# Reading a nanobody interface on a UspA domain

Target, a UspA domain-containing protein from Actiniaria: MASEEPKKVRRILLPIDSSKHSEDAFEWYVNNMHHEEDELILVHVLDSAAIQTRVSSHGLVDDEFKNEMNKGLKEVKALEEKYKTKAETASLKAKIEVRGGKPGETICQCSKDEHCDLILMGSRGLGSIRRTILGSVSDYVLHHAHVPTIIIPKK

Starting binder, a nanobody (VHH): QVQLVESGGGVVQPGRSLRLSCAASGSISNIIKMGWYRQAPGKQRELVASIRIADSVTNYADSVKGRFTISRDNSKNTMYLQMNSLKPEDTAVYYCYANALEPIGPRTFTAEDYWGQGTQVTVSS

In silico complex, binder last:
């Protein structure tokens, strides 16, 4: 008697931020690759190195720093709501994770922790004469991730 | 590299039909989606229809639903657009389109767009 293996769920990591590149990558996934059974992991990385540098330079946390942190938290919450709405509108199985750390390292670790099969990232167009190098984050990921990575060029 | 060549455009009367063809060559195994875009004078290029290679899922612009049908000959690397009940507002240059995953490293791909040169479709009385 032949039996089929259980249907496999693809788990896809898609880093997000407030940029157009992030939106383009999300829309590319929706329009070109999405299957009903996919599980999408939307990860936003809070880069803690910049915060630590500022605290070290002053020795204290001042009111300007506290105001900047509060603004940053509101921006993260807005980002989460934006992508929650986008995912619901597209009827996706998605979860949003916010993690602290160095962005490239954190993206790669998140892909391992979540058992992702694929990383999708936005970038600038790689095949044009005006191609800038990948951002430092994308460059790190393509050299260190243990799963396939698709780079979505800017339109 | 993917090359796309359209054919089948022309001048027709309203209510008539045309069939566009697009032949793909080169690195065609990298293609994940094909489709048709059109651009009327003074307007931006717009999606008309697309088809995903792996599962044949199609998508149509609202303005052409029920009138146009996209299809593929799996063995010939050719895509078709059957355009029925043509209207003057369908007048445009029609472009064949493909999206492919081009390898740029051992496990890394970039999503690249390829375009044909376009074929004119004119619907006039």
């Amino acid at each position: 008697m032949a039996s089929e293996e259980p249907k496999k769920v693809r788990r896809i990591l898609l880093p997000i931020d407030s940029s157009k590149h992030s939106e383009d990558a999300f829309e590319w996934y929706v329009n070109n690759m999405h299957h009903e059974e996919d599980e999408l992991i939307l990860v936003h990385v809070l880069d803690s190195a910049a915060i630590q540098t500022r605290v070290s330079s002053h020795g204290l946390v001042d009111d300007e720093f506290k105001n900047e942190m509060n603004k940053g938290l509101k921006e993260v919450k807005a980002l989460e709501e934006k992508y929650k709405t986008k995912a619901e509108t597209a009827s996706l199985k998605a979860k949003i994770e916010v993690r602290g750390g160095k962005p490239g390292e954190t993206i790669c670790q998140c892909s391992k922790d979540e058992h992702c099969d694929l990383i999708l990232m936005g970038s600038r167009g790689l095949g044009s004469i005006r191609r800038t190098i990948l951002g430092s984050v994308s460059d790190y990921v393509l050299h260190h991730a243990h799963v396939p990575t698709i780079i979505i060029p800017k339109k | 590299q993917v090359q796309l060549v359209e054919s089948g455009g022309g001048v027709v009367q309203p209510g008539r039909s045309l069939r566009l063809s697009c032949a793909a060559s080169g690195s065609i195994s990298n293609i994940i989606k094909m489709g048709w875009y059109r651009q009327a004078p003074g307007k931006q290029r717009e999606l008309v229809a697309s088809i995903r290679i792996a599962d044949s899922v199609t998508n149509y612009a609202d303005s052409v639903k029920g009138r146009f049908t996209i299809s593929r000959d799996n063995s010939k690397n050719t895509m078709y657009l059957q355009m029925n009940s043509l209207k003057p507002e369908d007048t445009a240059v029609y472009y064949c389109y493909a999206n492919a995953l081009e390898p740029i490293g051992p496990r890394t791909f970039t999503a690249e767009d390829y375009w044909g040169q376009g074929t004119q479709v004119t619907v006039s009385s």

The site combines a target helix carrying W28 and N32, the loop at H34, and the stretch from L142 through the T149–I151 strand. Numbering runs sequentially along each chain, without an antibody scheme. All structures and outcomes here come from computational prediction rather than laboratory measurement.

Every change is made to the binder. Each design is built on and compared with the reference, the best design so far.

## The CDR3 strand and its neighbours

Binder R52 hydrogen-bonds to the target's H34 backbone, T110 rests on target I151, and A111 touches target W28 while pairing backbones with I151. Is R52→L/T110→I/A111→F enhancing, neutral or detrimental?

Prediction: strongly detrimental, with no reliable binding pose. Leucine cannot make arginine's side-chain hydrogen bond, and phenylalanine may crowd alanine's spot, but their effects cannot be separated.

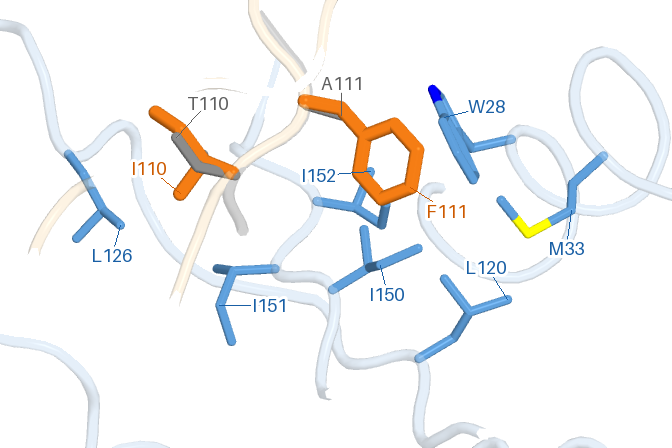
A111→F/T110→I on the earlier pose near target W28 and I151, with old side chains gray, new ones orange and target residues blue. In every panel, a dashed line is a polar contact in that particular model; the discussion ignores those that don't recur across predictions.

Binder R107 hydrogen-bonds to the target's A145 backbone, lies against H146 and pairs backbones with T149; binder E112 grazes target P153. How does binding shift, if at all, with R107→S/E112→S?

Prediction: it shifts downward. S107 keeps only the backbone pairing, S112 makes no lasting contact, and binder N99 loses its hydrogen bond to target W28. Serine is probably too short to replace arginine.

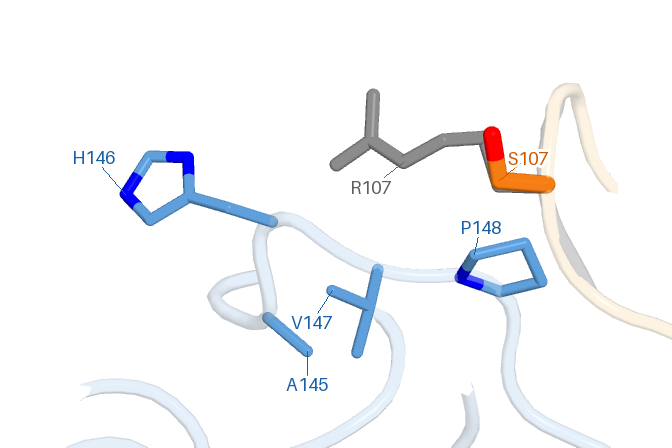
R107→S beside target A145, H146 and P148.

Binder I32 and L101 both lean on target W28, L101 also meets target I150, and R52 bonds to the target's H34 backbone. What does I32→F/R52→P/L101→Q do to binding?

Prediction: it severely impairs binding, leaving the pose uncertain. Proline removes a hydrogen-bond donor and glutamine brings polarity to a hydrophobic patch; either could contribute.

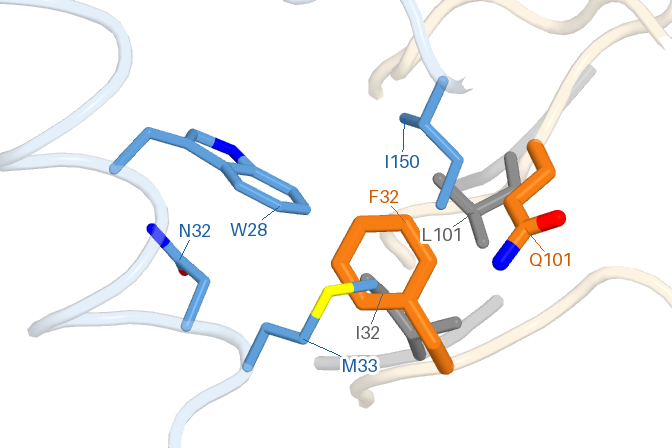
I32→F/L101→Q near target W28, N32 and I150.

Binder N99 hydrogen-bonds to target W28, R107 contacts target A145, H146 and T149, and F109 pairs backbones with target T149 and I151. Which way does affinity move with N99→I/R107→H/F109→Y?

Prediction: sharply downward, with no dependable pose. Isoleucine's side chain cannot hydrogen-bond and histidine lacks arginine's reach, so polar anchors may be lost together.

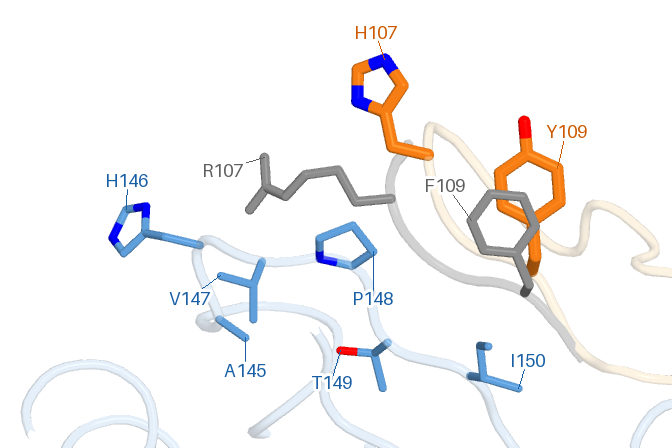
R107→H/F109→Y on the earlier pose, along target A145–I150.

Now R107→Q/A111→W alters both the arginine against target H146 and the alanine against target W28. How would you classify its effect?

Prediction: highly detrimental, and no convincing complex forms. Tryptophan may be too bulky where the backbones pair, although losing arginine could also matter.

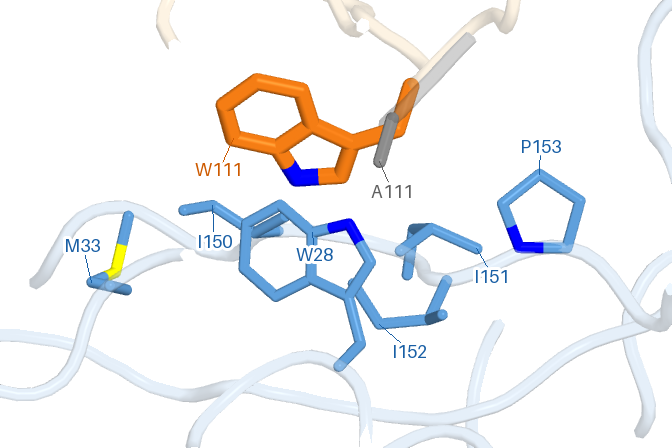
A111→W on the earlier pose, near target W28 and I150–P153.

Binder I104 has no stable target contact, while R107 reaches target A145 and H146. Does binding shift with I104→F/R107→D?

Prediction: it falls. F104 gains contact with target L142, and D107 touches target P148 and stays paired with T149, but the A145 and H146 contacts vanish. The additions apparently do not compensate.

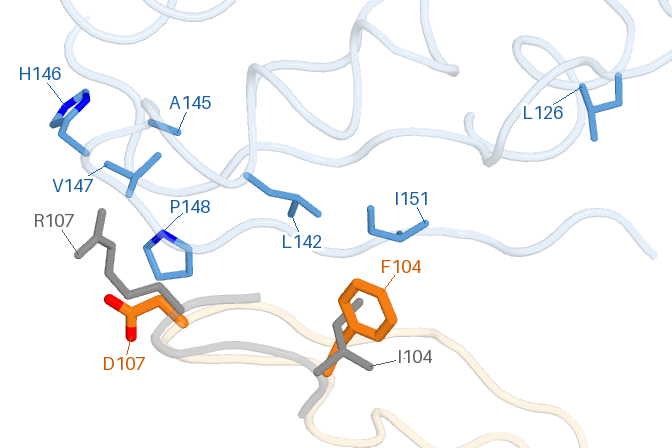
R107→D/I104→F near target L142, H146 and P148.

## CDR2 and the rest of the binding face

Binder R52 bonds to the target's H34 backbone, and A54 has no consistent partner. What does R52→K/A54→R do?

Prediction: it enhances binding, and this design becomes the reference. K52 keeps the hydrogen bond and adds contact with target N32, while binder R54 and D55 settle against target H35. The broader contact plausibly outweighs placing R54 near the similarly charged target R10.

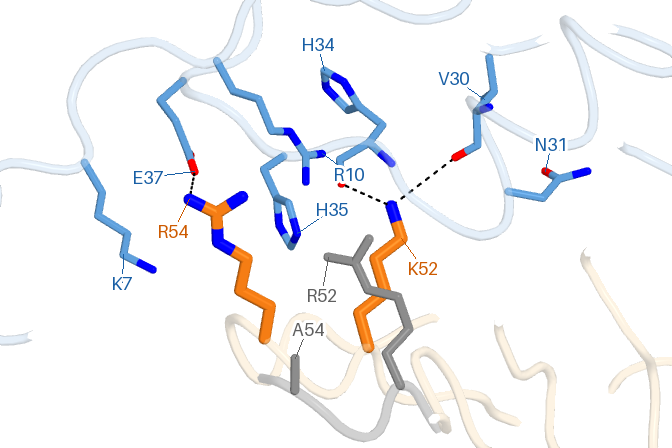
R52→K/A54→R near target R10, H34, H35 and E37.

Binder R54 now lies on target H35, Y97 brushes target N32, and A111 meets target W28 and I151. Where does affinity go with R54→V/Y97→W/A111→L?

Prediction: steeply downward, without a trustworthy pose. This again fits limited room at 111, though valine may also give up the H35 contact.

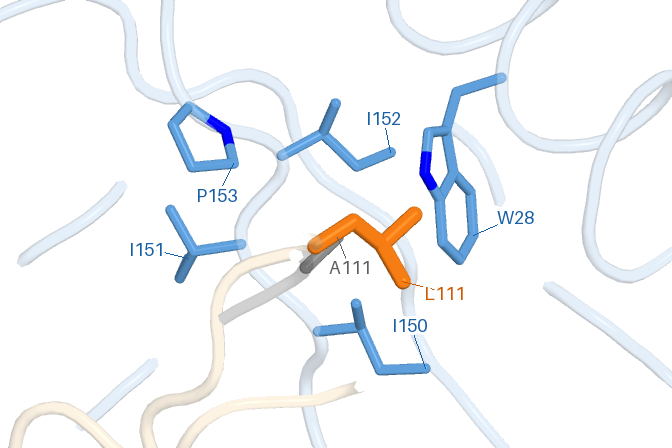
A111→L on the earlier pose, beside target W28 and I151.

Binder L101 sits against target W28 and I150, and T108 against target L142. Does L101→D/T108→Y help, hurt or make no difference?

Prediction: it hurts badly, and the binder finds no clear placement. Burying aspartate's charge among hydrophobic groups is likely costly, and tyrosine may be oversized.

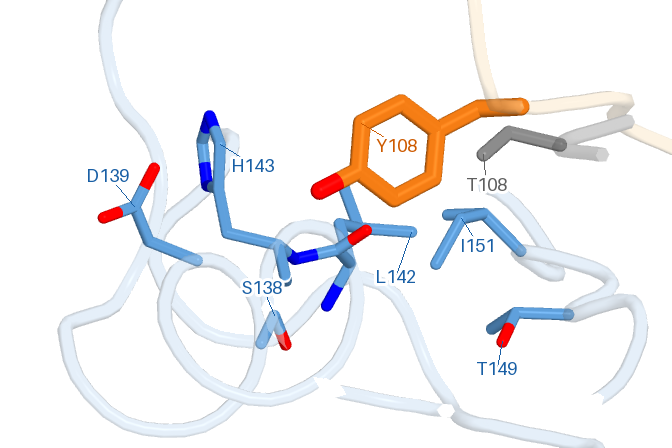
T108→Y on the earlier pose, near target L142 and H143.

Binder K52 contacts target N32 and the H34 backbone, while R54 touches target H35 near R10. How does binding respond to K52→E/R54→M?

Prediction: it drops substantially, with the pose unresolved. Methionine removes a positive charge near R10, but glutamate cannot donate a hydrogen bond to a backbone carbonyl as lysine can.

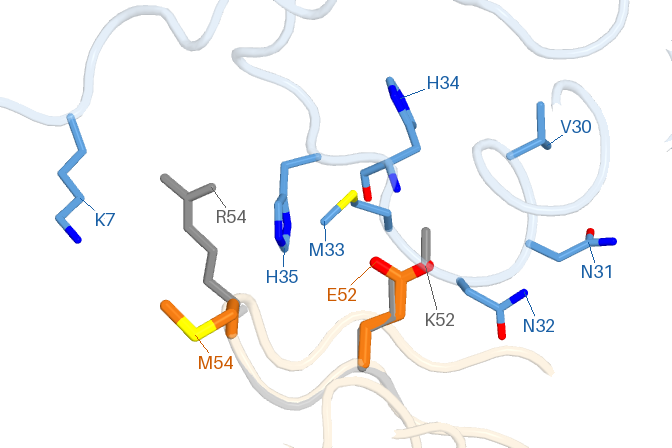
R54→M/K52→E on the earlier pose, near target N32, H34 and H35.

With the same contacts to target N32, H34 and H35 at stake, what does the uncharged pair K52→T/R54→Q do?

Prediction: it greatly weakens binding, and no pose is secure. Polarity alone seems insufficient; position 52 probably needs a long, positive donor, though 54 changes too.

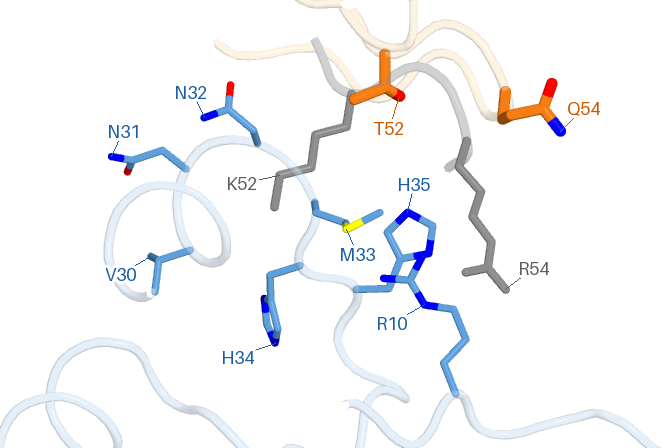
R54→Q/K52→T near target R10, N32, H34 and H35.

## CDR3 along target L142–P153, and CDR1

Binder L101 touches target W28 and I150, and F109 pairs backbones with target T149 and I151. Which direction does affinity take with L101→M/F109→H?

Prediction: far downward. H109 retains the pairing, and M101 touches target M33 and I150 but leaves W28. That loss may matter, but the contacts do not fully explain so large a drop.

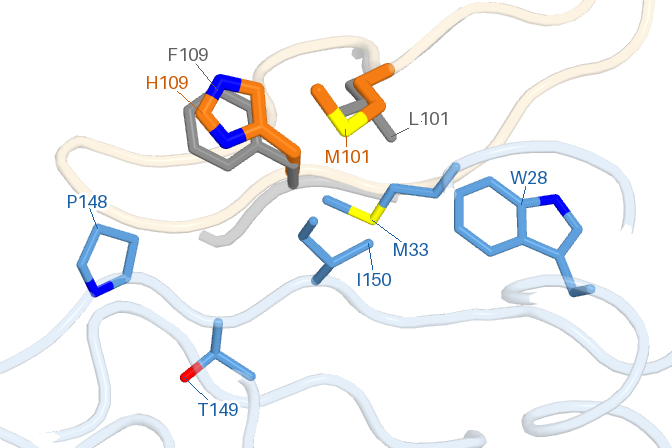
F109→H/L101→M near target W28, M33 and I150.

Binder I32 contacts target W28 and N32, while T110 only skims target I151 and P153. Is I32→N/T110→W enhancing, neutral or detrimental?

Prediction: about neutral, so the reference stays. The new asparagine hydrogen-bonds to the backbone of target N32 but gives up W28. Binder W110 covers target L134, I151 and P153, and A111 gains target I152. Gains and losses may cancel.

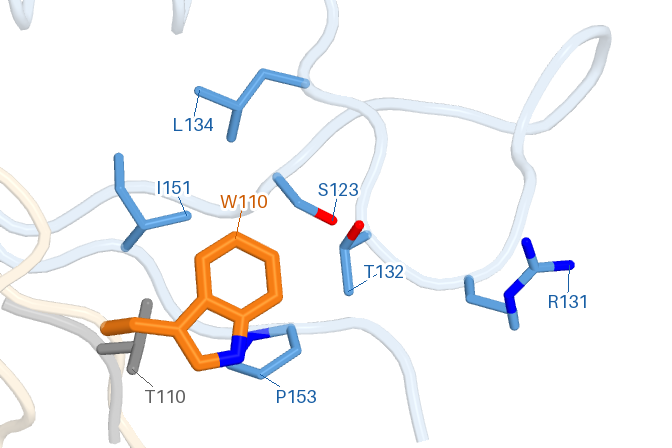
T110→W near target L134, I151 and P153.

Binder L101 meets target W28 and I150, F109 pairs with the target strand, and T110 lightly touches it. How does binding shift with L101→N/F109→H/T110→V?

Prediction: it declines heavily, and no credible pose emerges. Every replacement of L101 has accompanied a large loss, suggesting leucine's shape and hydrophobicity both matter, although none is tested alone.

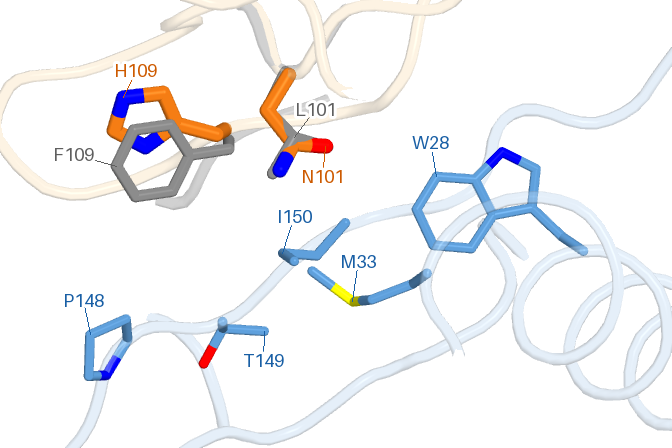
F109→H/L101→N on the earlier pose, near target W28, T149 and I150.

Binder T108 rests on target L142, and A111 touches target W28 and pairs with I151. What does T108→V/A111→G do?

Prediction: it strengthens binding, and both changes enter the reference. V108 stays on L142, while G111 merely grazes target W28, I151 and P153. Valine replaces threonine's hydroxyl with a methyl, plausibly suiting its leucine partner, but the pair shares the credit.

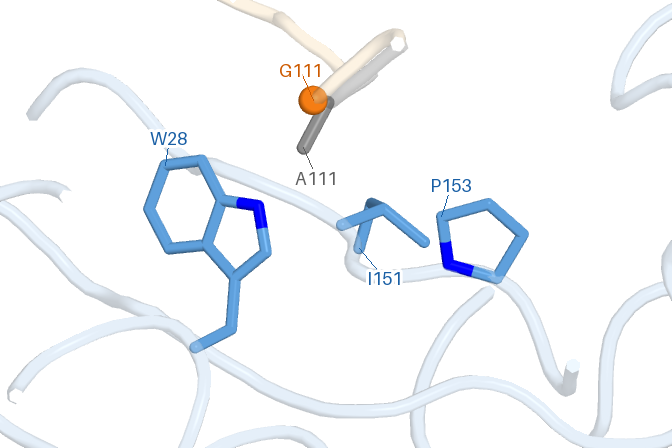
A111→G beside target W28, I151 and P153.

Binder K33 touches target N32 and hydrogen-bonds to it and the N31 backbone. T110 now bonds to the target's I151 backbone, and G111 has only glancing contacts. Which way does affinity move with K33→S/T110→I/G111→A?

Prediction: upward, and all three changes are kept. S33 preserves the N32 contacts, I110 nestles against target I151 and P153, and A111 recovers W28 contact and I151 pairing. Binder N99 also regains its bond to target W28. Closer hydrophobic packing is a likely reason, and T110→I is evidently tolerable despite appearing in the first design.

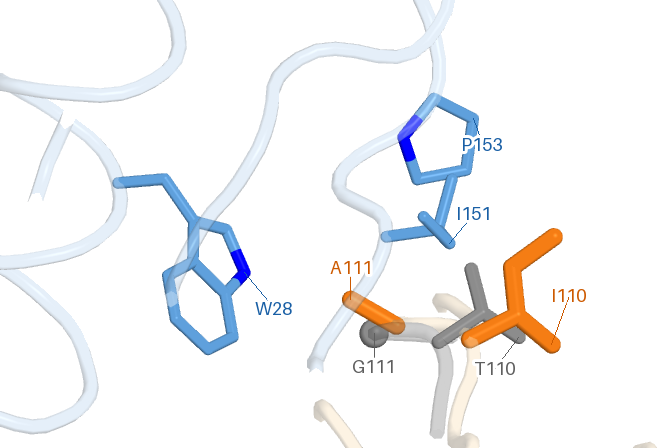
T110→I/G111→A beside target W28, I151 and P153.

## What this target wants

That last design is the best overall, with a confidently modelled interface and predicted binding far better than the start. It carries K33→S/R52→K/A54→R/T108→V/T110→I, and its R54 forms a salt bridge with target E37.

Final binder: QVQLVESGGGVVQPGRSLRLSCAASGSISNIISMGWYRQAPGKQRELVASIKIRDSVTNYADSVKGRFTISRDNSKNTMYLQMNSLKPEDTAVYYCYANALEPIGPRVFIAEDYWGQGTQVTVSS

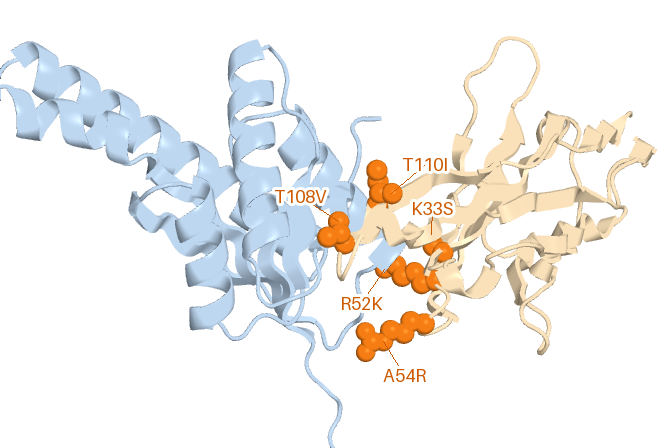
The final complex, with the target pale blue, the binder pale orange and side chains differing from the start as orange spheres.

Because changes come in groups, individual preferences remain inferences. The predictions favor a CDR3 that pairs backbones with target T149 and I151 through binder R107, F109 and A111. Its side chains work best with arginine at 107 against target H146, and branched hydrophobic residues at 108 and 110 against target L142, I151 and P153.

Around target W28, they favor hydrophobic I32 and L101, hydrogen-bonding N99 and a small residue at 111. Serine suffices at binder 33 to engage target N32. Along the target's H34–E37 loop, long positive side chains at binder 52 and 54 fare best.

The predictions argue against bulk at 111, replacing L101 or R107, and short, nonpolar or acidic side chains at 52.